The target, a bacterial protein of the nucleotidyltransferase substrate binding family: MADAEIRWMQRFDNFKRAHLQFKNALQLMRERSLSDLEKQGLIQAFEFTYELAWNLLRDYLMWQGDANLAGSRDTFREAFKRDLIKDGHAWMAMLQDRNRTVHTYNESTANEIISQIELIYAGLFSELELTFNRLNISD

The starting binder, a 115-residue nanobody: QVQLQESGGGLVQAGGSLRLSCAVSGITFSKATMYWYRQAPGKQRELVAIIYSDGRENYADSAKGRFTISRDNTKNTVYLQMDNLKPEDTAVYYCNASLGLDSYWGQGTQVTVSS

Here is the predicted structure of the unmutated complex.
């Protein structure tokens, strides 16, 4: 009953678990060179964490009464407007890179995306967790 | 009309310093995330540094320890302090602003580091 009414909180729990697995994979990369298989695992953890992240934003905004969100672009626009995220363009770039990983293995593309994950995207996930921890506690 | 105007580039000897500035108008600067990129001849544009709207910073490995990004929200300006410059730092340096879902680019300023 309460869980059915608070979908974003369930989504947030799932996001936190995926984010932890992603952070562990990223930390391994900082300690040593990753094999090709481990790079694929890092990218897969990124993809899964991203899916939960954008749906967390969408679930929260819908719970707040915004029923007009058609997809991730609308979700990021509204999330930025409400100060849930600080860089909507970076979230859009993350969507584009997530889409690039779906189609074919390409070592050059994988290395580019891993670089963006380390420099930009990991910070987006960490910031999202801090924001929703605050929202989860205060009401 | 959004304008980003870089300044502070020029010719400097190796080991020297330069401070780049990027003045921004036409957007709510205090909410923007600001980036510095650079592009050397024949190479792809690469990220140098990020400063978020709350002041947190991040750096590419090539810049870490030598370059410092900062912002002044009262002047709508982002800076890149570049110390201990090397010939491989020679590039056109670009300012970029991200606001909402949009991204805006400056025209770039040339930095040339002689040996």
């Amino acid at each position: 009953m309460a869980d059915a009414e608070i979908r974003w909180m369930q989504r947030f729990d799932n996001f936190k678990r995926a984010h932890l697995q992603f952070k562990n994979a990223l930390q391994l990369m900082r300690e040593r060179s990753l094999s090709d298989l481990e790079k694929q695992g890092l990218i897969q953890a990124f993809e899964f964490t991203y899916e939960l992240a954008w749906n967390l934003l969408r679930d929260y905004l819908m719970w707040q009464g915004d029923a007009n969100l058609a997809g991730s672009r609308d979700t990021f626009r509204e999330a930025f407007k409400r100060d849930l995220i600080k860089d909507g363009h970076a979230w859009m770039a993350m969507l584009q890179d997530r889409n690039r990983t779906v189609h074919t293995y390409n070592e050059s593309t994988a290395n580019e995306i891993i670089s963006q994950i380390e420099l930009i995207y990991a910070g987006l996930f960490s910031e999202l967790e801090l924001t929703f921890n605050r929202l989860n506690i205060s009401d | 009309q959004v304008q980003l105007q870089e300044s502070g580039g020029g010719l400097v000897q190796a080991g020297g310093s330069l401070r780049l500035s990027c003045a921004v108008s036409g957007i709510t600067f205090s909410k923007a995330t600001m980036y510095w990129y650079r592009q050397a001849p024949g190479k792809q544009r690469e990220l140098v540094a990020i400063i978020y709207s709350d002041g947190r910073e991040n750096y590419a490995d090539s810049a870490k320890g030598r370059f410092t990004i900062s912002r002044d929200n009262t002047k709508n300006t982002v800076y890149l302090q570049m110390d201990n410059l090397k010939p491989e730092d020679t590039a056109v340096y670009y300012c970029n602003a991200s606001l909402g879902l949009d991204s805006y680019w400056g025209q770039g300023t040339q930095v040339t580091v002689s040996s």

The site is mostly helical. It spans the target's F76, R77 and F80, a loop carrying D83, K86 and D87, the stretch from G88 to M92, and a helix face from E118 to L130. The nanobody meets it with all three binding loops (CDR1, CDR2 and CDR3) and part of its framework. Residues are numbered sequentially along each chain, without an antibody scheme.

All structures and binding effects here are computed, and none comes from a laboratory measurement. Each variant is built on, and compared with, the best design so far, called the baseline.

## L101W

The binder's L101, in CDR3, rests against target R73, F76, R77, G88 and M92. The L101W variant shows poorer predicted binding. Tryptophan keeps target F76, R77 and M92 but loses R73 and G88, and binder T33 slips off target D87. New hydrogen bonds to the target backbone appear elsewhere, so the bulky ring may be shifting the whole fit.

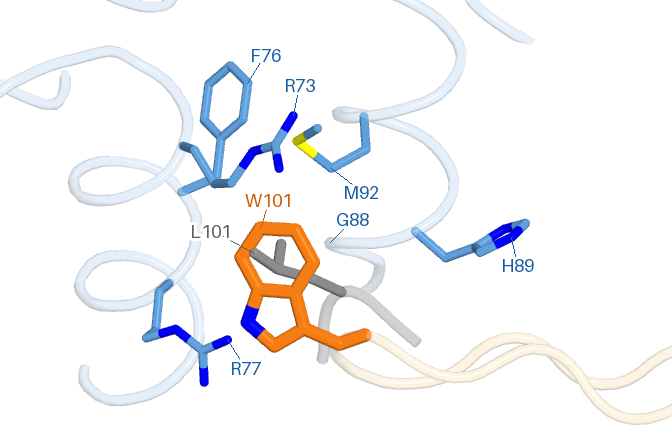
L101W beside target F76, R77 and M92, with the old side chain gray, the new one orange and target residues blue. Throughout, dashed lines are the polar contacts of just the one model drawn; the text counts only contacts that most of the models share.

## S98Q

S98 in CDR3 hydrogen bonds to target D87. The expected effect of S98Q on affinity is strongly detrimental. The model cannot place the nanobody with confidence, perhaps because glutamine is too long for the space serine occupies.

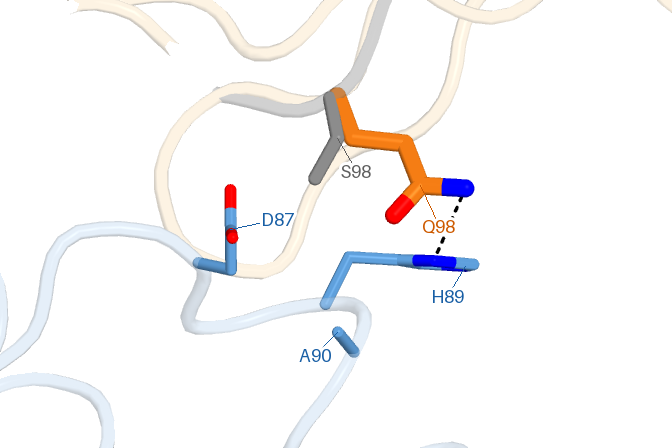
S98Q with target D87, H89 and A90.

## L101F

L101F puts a phenyl ring in place of the CDR3 leucine lying against target F76, R77 and their neighbors. In the prediction it appears neutral, so the starting design remains the baseline. The ring trades target R73 for F80. CDR1 also gains contacts, including a salt bridge from K31 to target D83, yet these bring no clear benefit.

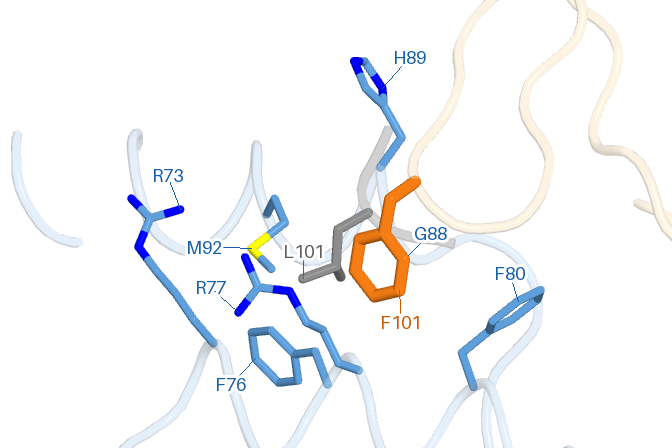
L101F with target R73, F76, R77, F80 and M92.

## Y35L

Y35 in CDR1 offers its hydroxyl to target D87. As modelled, Y35L renders the binder far less sticky. No reliable bound arrangement emerges. Leucine lacks both the hydroxyl and the ring, and either loss could matter.

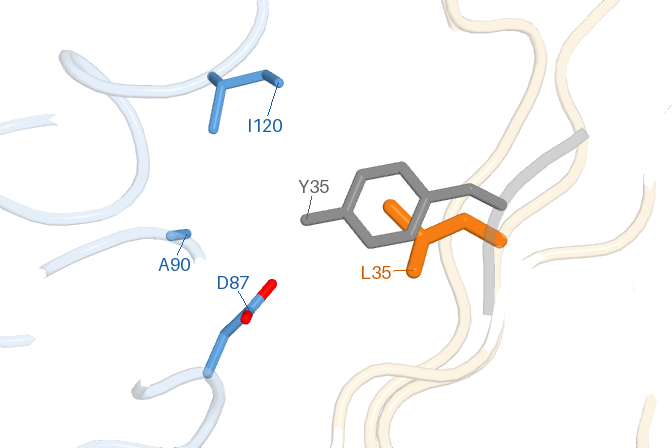
Y35L with target D87, A90 and I120.

## D54S

D54 in CDR2 sits close to target E127, another negative charge. The D54S variant is predicted to perform far better than the baseline, and replaces it. Serine hydrogen bonds to E127, and turning repulsion into attraction is the likely gain. Elsewhere, binder K31 engages target D83 and K86, and binder T33 hydrogen bonds to target D87, while binder L101 loses target R73 and F76.

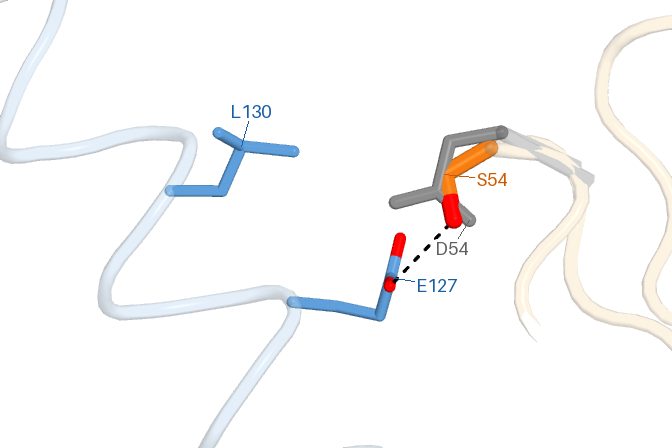
D54S with target E127 and L130, the old binder superimposed on the new pose.

## S98T

S98T adds a methyl group to the CDR3 serine that bonds to target D87. This variant shows much poorer computed binding, with no dependable pose. Threonine retains a hydroxyl, so the trouble is probably crowding, as suspected for glutamine.

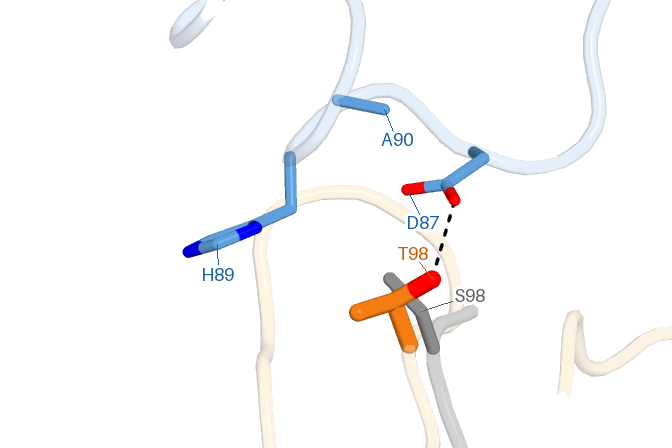
S98T with target D87, H89 and A90.

## T33R

T33 in CDR1 nestles against target D87 and hydrogen bonds to it. The predicted effect of T33R on affinity is severely detrimental. The resulting complex is too uncertain to read contacts from. Arginine complements aspartate in charge, but may simply be too large here.

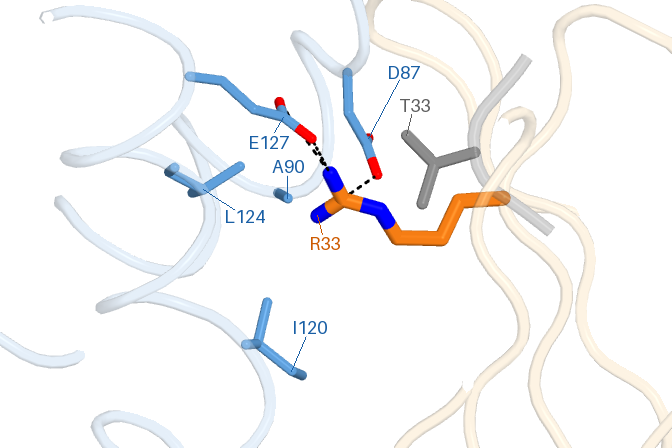
T33R with target D87, I120, L124 and E127.

## G100Q

G100 in CDR3 makes backbone-to-backbone hydrogen bonds with target K86, G88 and H89. According to the model, G100Q badly compromises binding. Glutamine reaches target F80 and keeps the bonds to G88 and H89, but the one to K86 disappears. Glycine probably allows a close approach or loop shape that a side chain disturbs.

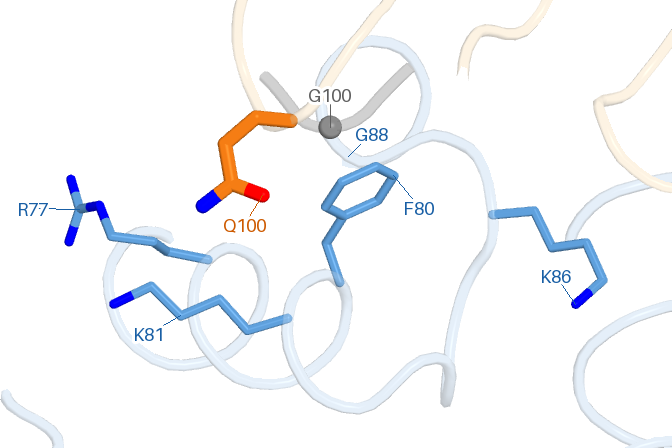
G100Q with target F80, K86 and G88.

## L101F on the D54S baseline

With D54S present, binder L101 leans only on target R77 and G88. Here L101F renders the binder far stickier in the prediction, and D54S+L101F becomes the baseline. Phenylalanine adds target F76, F80 and M92, while binder L99 picks up target K86. The same edit was neutral earlier, perhaps because leucine then covered more of this patch and left less to gain.

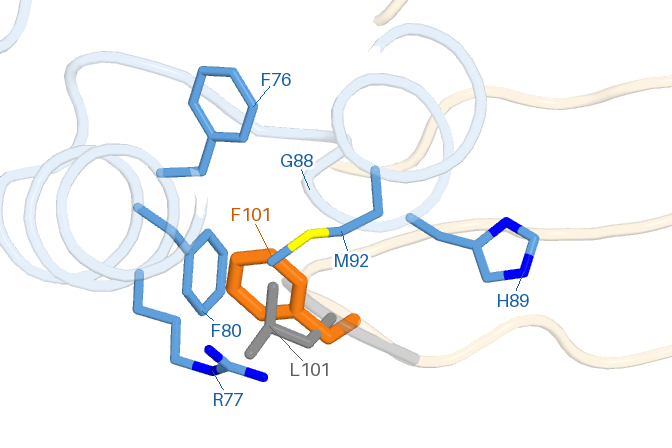
L101F with target F76, R77, F80, G88 and M92.

## D102N

D102 in CDR3 only grazes target H89. The D102N variant is expected to perform on par with the baseline and is not kept. Asparagine stays just as peripheral, suggesting that this charge matters little.

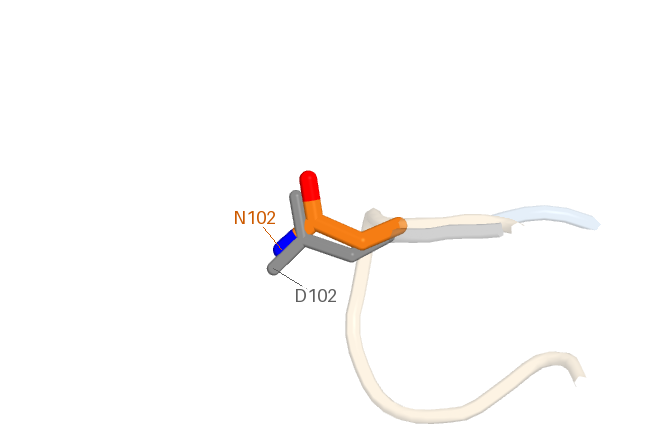
D102N, with no target residue near enough to draw.

## L99Q

L99 in CDR3 lies against target F80 and K86. The L99Q variant shows weaker modelled binding. Glutamine loses F80 and merely brushes K86. A polar amide is probably a poor substitute for leucine beside an aromatic ring and lysine's hydrocarbon stem.

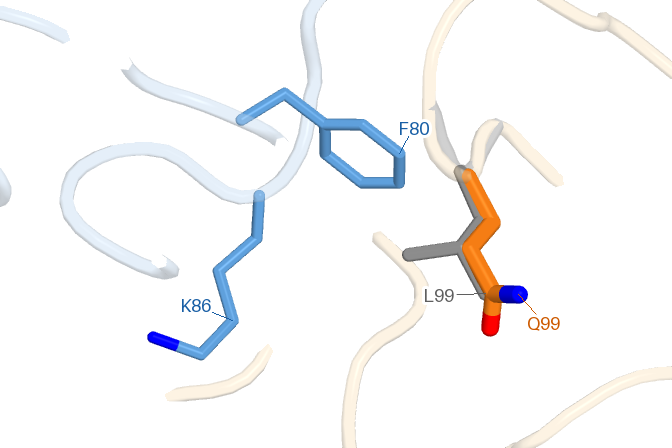
L99Q with target F80 and K86.

## T33D

T33D replaces the CDR1 threonine that touches and hydrogen bonds to target D87. The computed effect on affinity is strongly detrimental. Aspartate still sits against D87, but the hydrogen bond gives way to like charges that probably repel. Binder L99 also loses target K86.

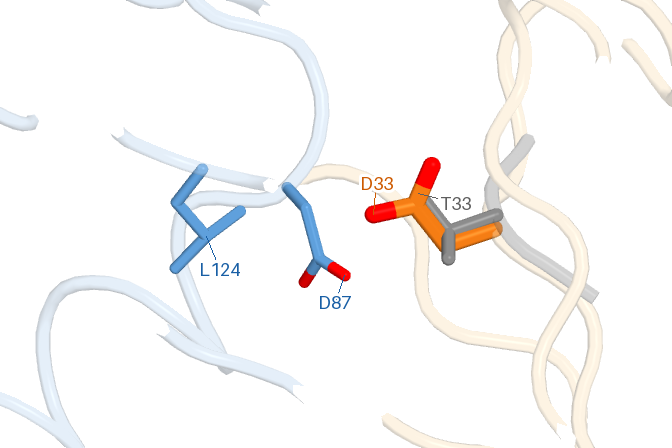
T33D with target D87 and L124.

## R56Q

R56 in CDR2 contacts target S126 and forms a salt bridge with E127. By the calculation, R56Q appears neutral, and arginine stays. Glutamine hydrogen bonds to target E127 and the backbone of G123, which plausibly makes up for the salt bridge.

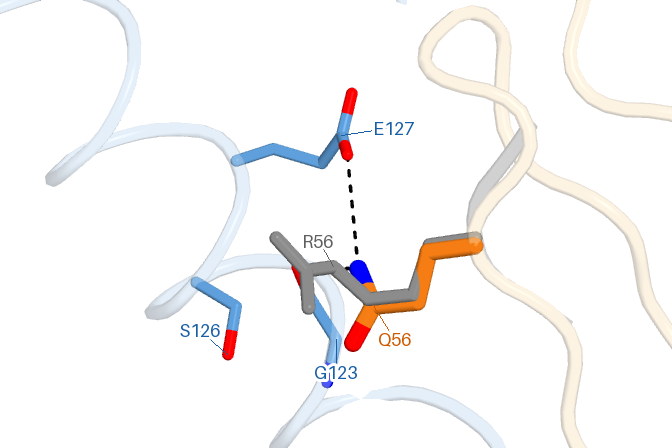
R56Q with target G123, S126 and E127.

## S53E

S53 in CDR2 makes only glancing contact with target K86 and E127. In the model, S53E leaves the binder no more or less sticky, and is not carried forward. Glutamate settles against K86 and forms a salt bridge, but also approaches the negative E127. The two effects may cancel.

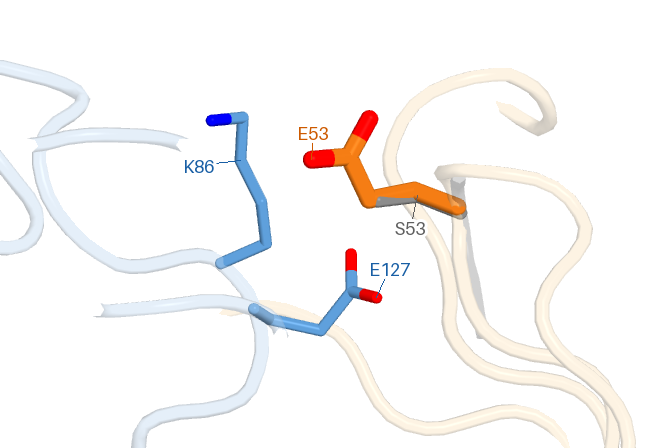
S53E with target K86 and E127.

## N58P

N58 in CDR2 hydrogen bonds to the backbone of target E118 and L119. The N58P variant is predicted to perform far worse than the baseline. Proline loses those bonds and scarcely reaches L119. The hydrogen bond from binder T33 to target D87 goes too, as does binder L99's contact with target K86, so the rigid ring may disturb the wider fit.

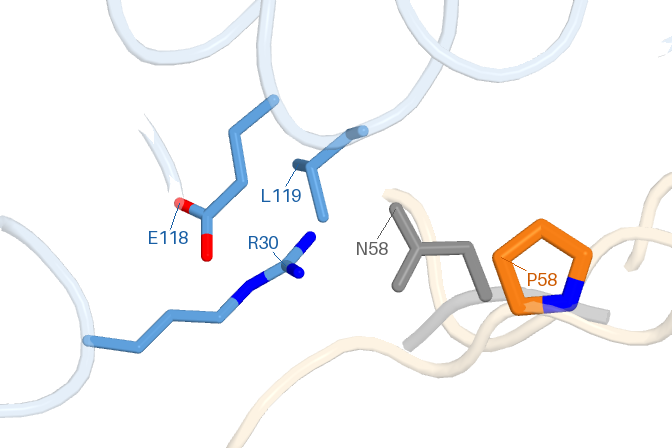
N58P with target R30, E118 and L119.

## R56Y

R56Y swaps in an aromatic ring for the CDR2 arginine that meets target S126 and E127. This variant shows poorer predicted binding. Tyrosine rests on target G123 instead, and binder L99 loses target K86. Since glutamine is tolerated, the missing polar bond to E127 is a likelier cause than the missing charge.

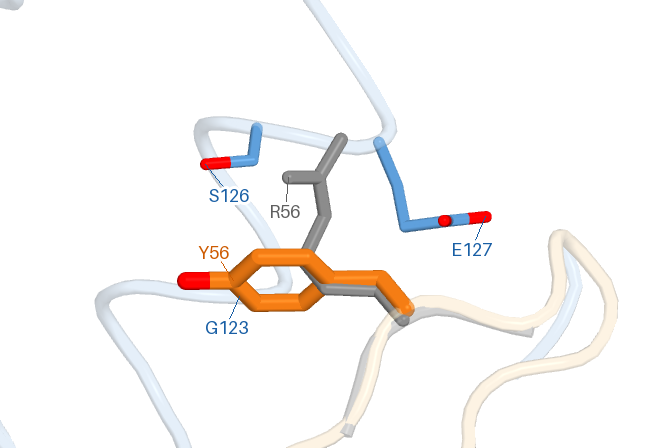
R56Y with target G123, S126 and E127.

## F101K

F101 in CDR3 covers target F76, R77, F80, G88 and M92. The expected effect of F101K on affinity is detrimental. Lysine gives up that patch and just skims target H89. A positive charge likely suits neither the nonpolar surface nor the nearby R77.

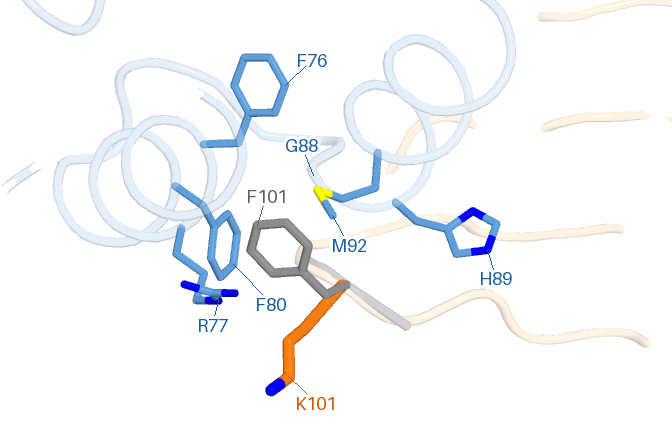
F101K with target F76, R77, F80, H89 and M92.

## Y52D

Y52 in CDR2 lies along target G123 and E127 and hydrogen bonds to the backbone of I120. In the prediction, Y52D greatly compromises binding. Aspartate holds no stable target contact, probably being too short and ill matched to the acidic E127. Binder N58 gains packing against target L119, but binder K31 loses target D83 and K86, and binder T33 stops packing against target D87.

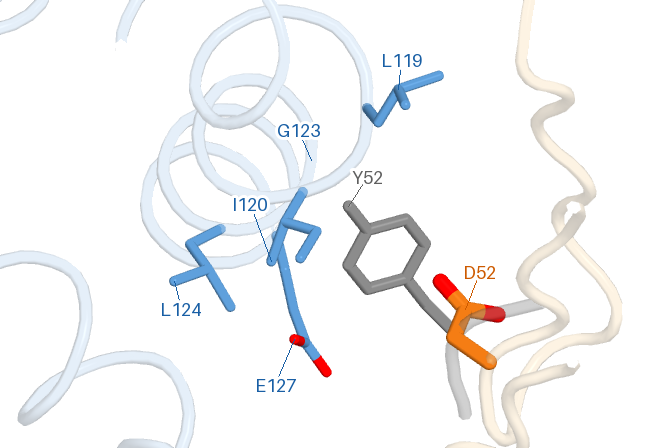
Y52D with target I120, G123 and E127.

## What this target wants

The best design is D54S+L101F, with a confidently modelled interface and far better predicted binding than the start: QVQLQESGGGLVQAGGSLRLSCAVSGITFSKATMYWYRQAPGKQRELVAIIYSSGRENYADSAKGRFTISRDNTKNTVYLQMDNLKPEDTAVYYCNASLGFDSYWGQGTQVTVSS

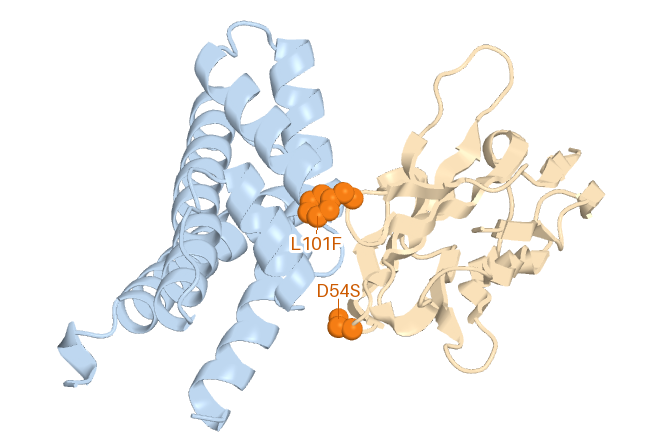
The final complex, with the target pale blue, the binder pale orange and the D54S and L101F side chains as orange spheres.

Around target D87, the predictions favor neutral hydroxyl groups from binder T33, Y35 and S98. The fit looks exacting: either charged replacement at 33, leucine at 35 or even an extra methyl at 98 carries a large predicted cost.

At the patch formed by target F76, F80 and M92, they favor a CDR3 with nonpolar L99, glycine at 100 for backbone pairing, and phenylalanine at 101, whose advantage appears once D54S is present. Glutamine at 99 or 100 and lysine at 101 are best avoided, and tryptophan at 101 is disfavored in the starting design.

Along the target helix bearing E127, they favor binder Y52 and N58 bonding to the target backbone, a small neutral donor such as serine at 54, and arginine or glutamine at 56. Aspartate at 52 or 54, tyrosine at 56 and proline at 58 all fare worse in the model. Binder positions 53 and 102 look more forgiving, each accepting the one edit tried there.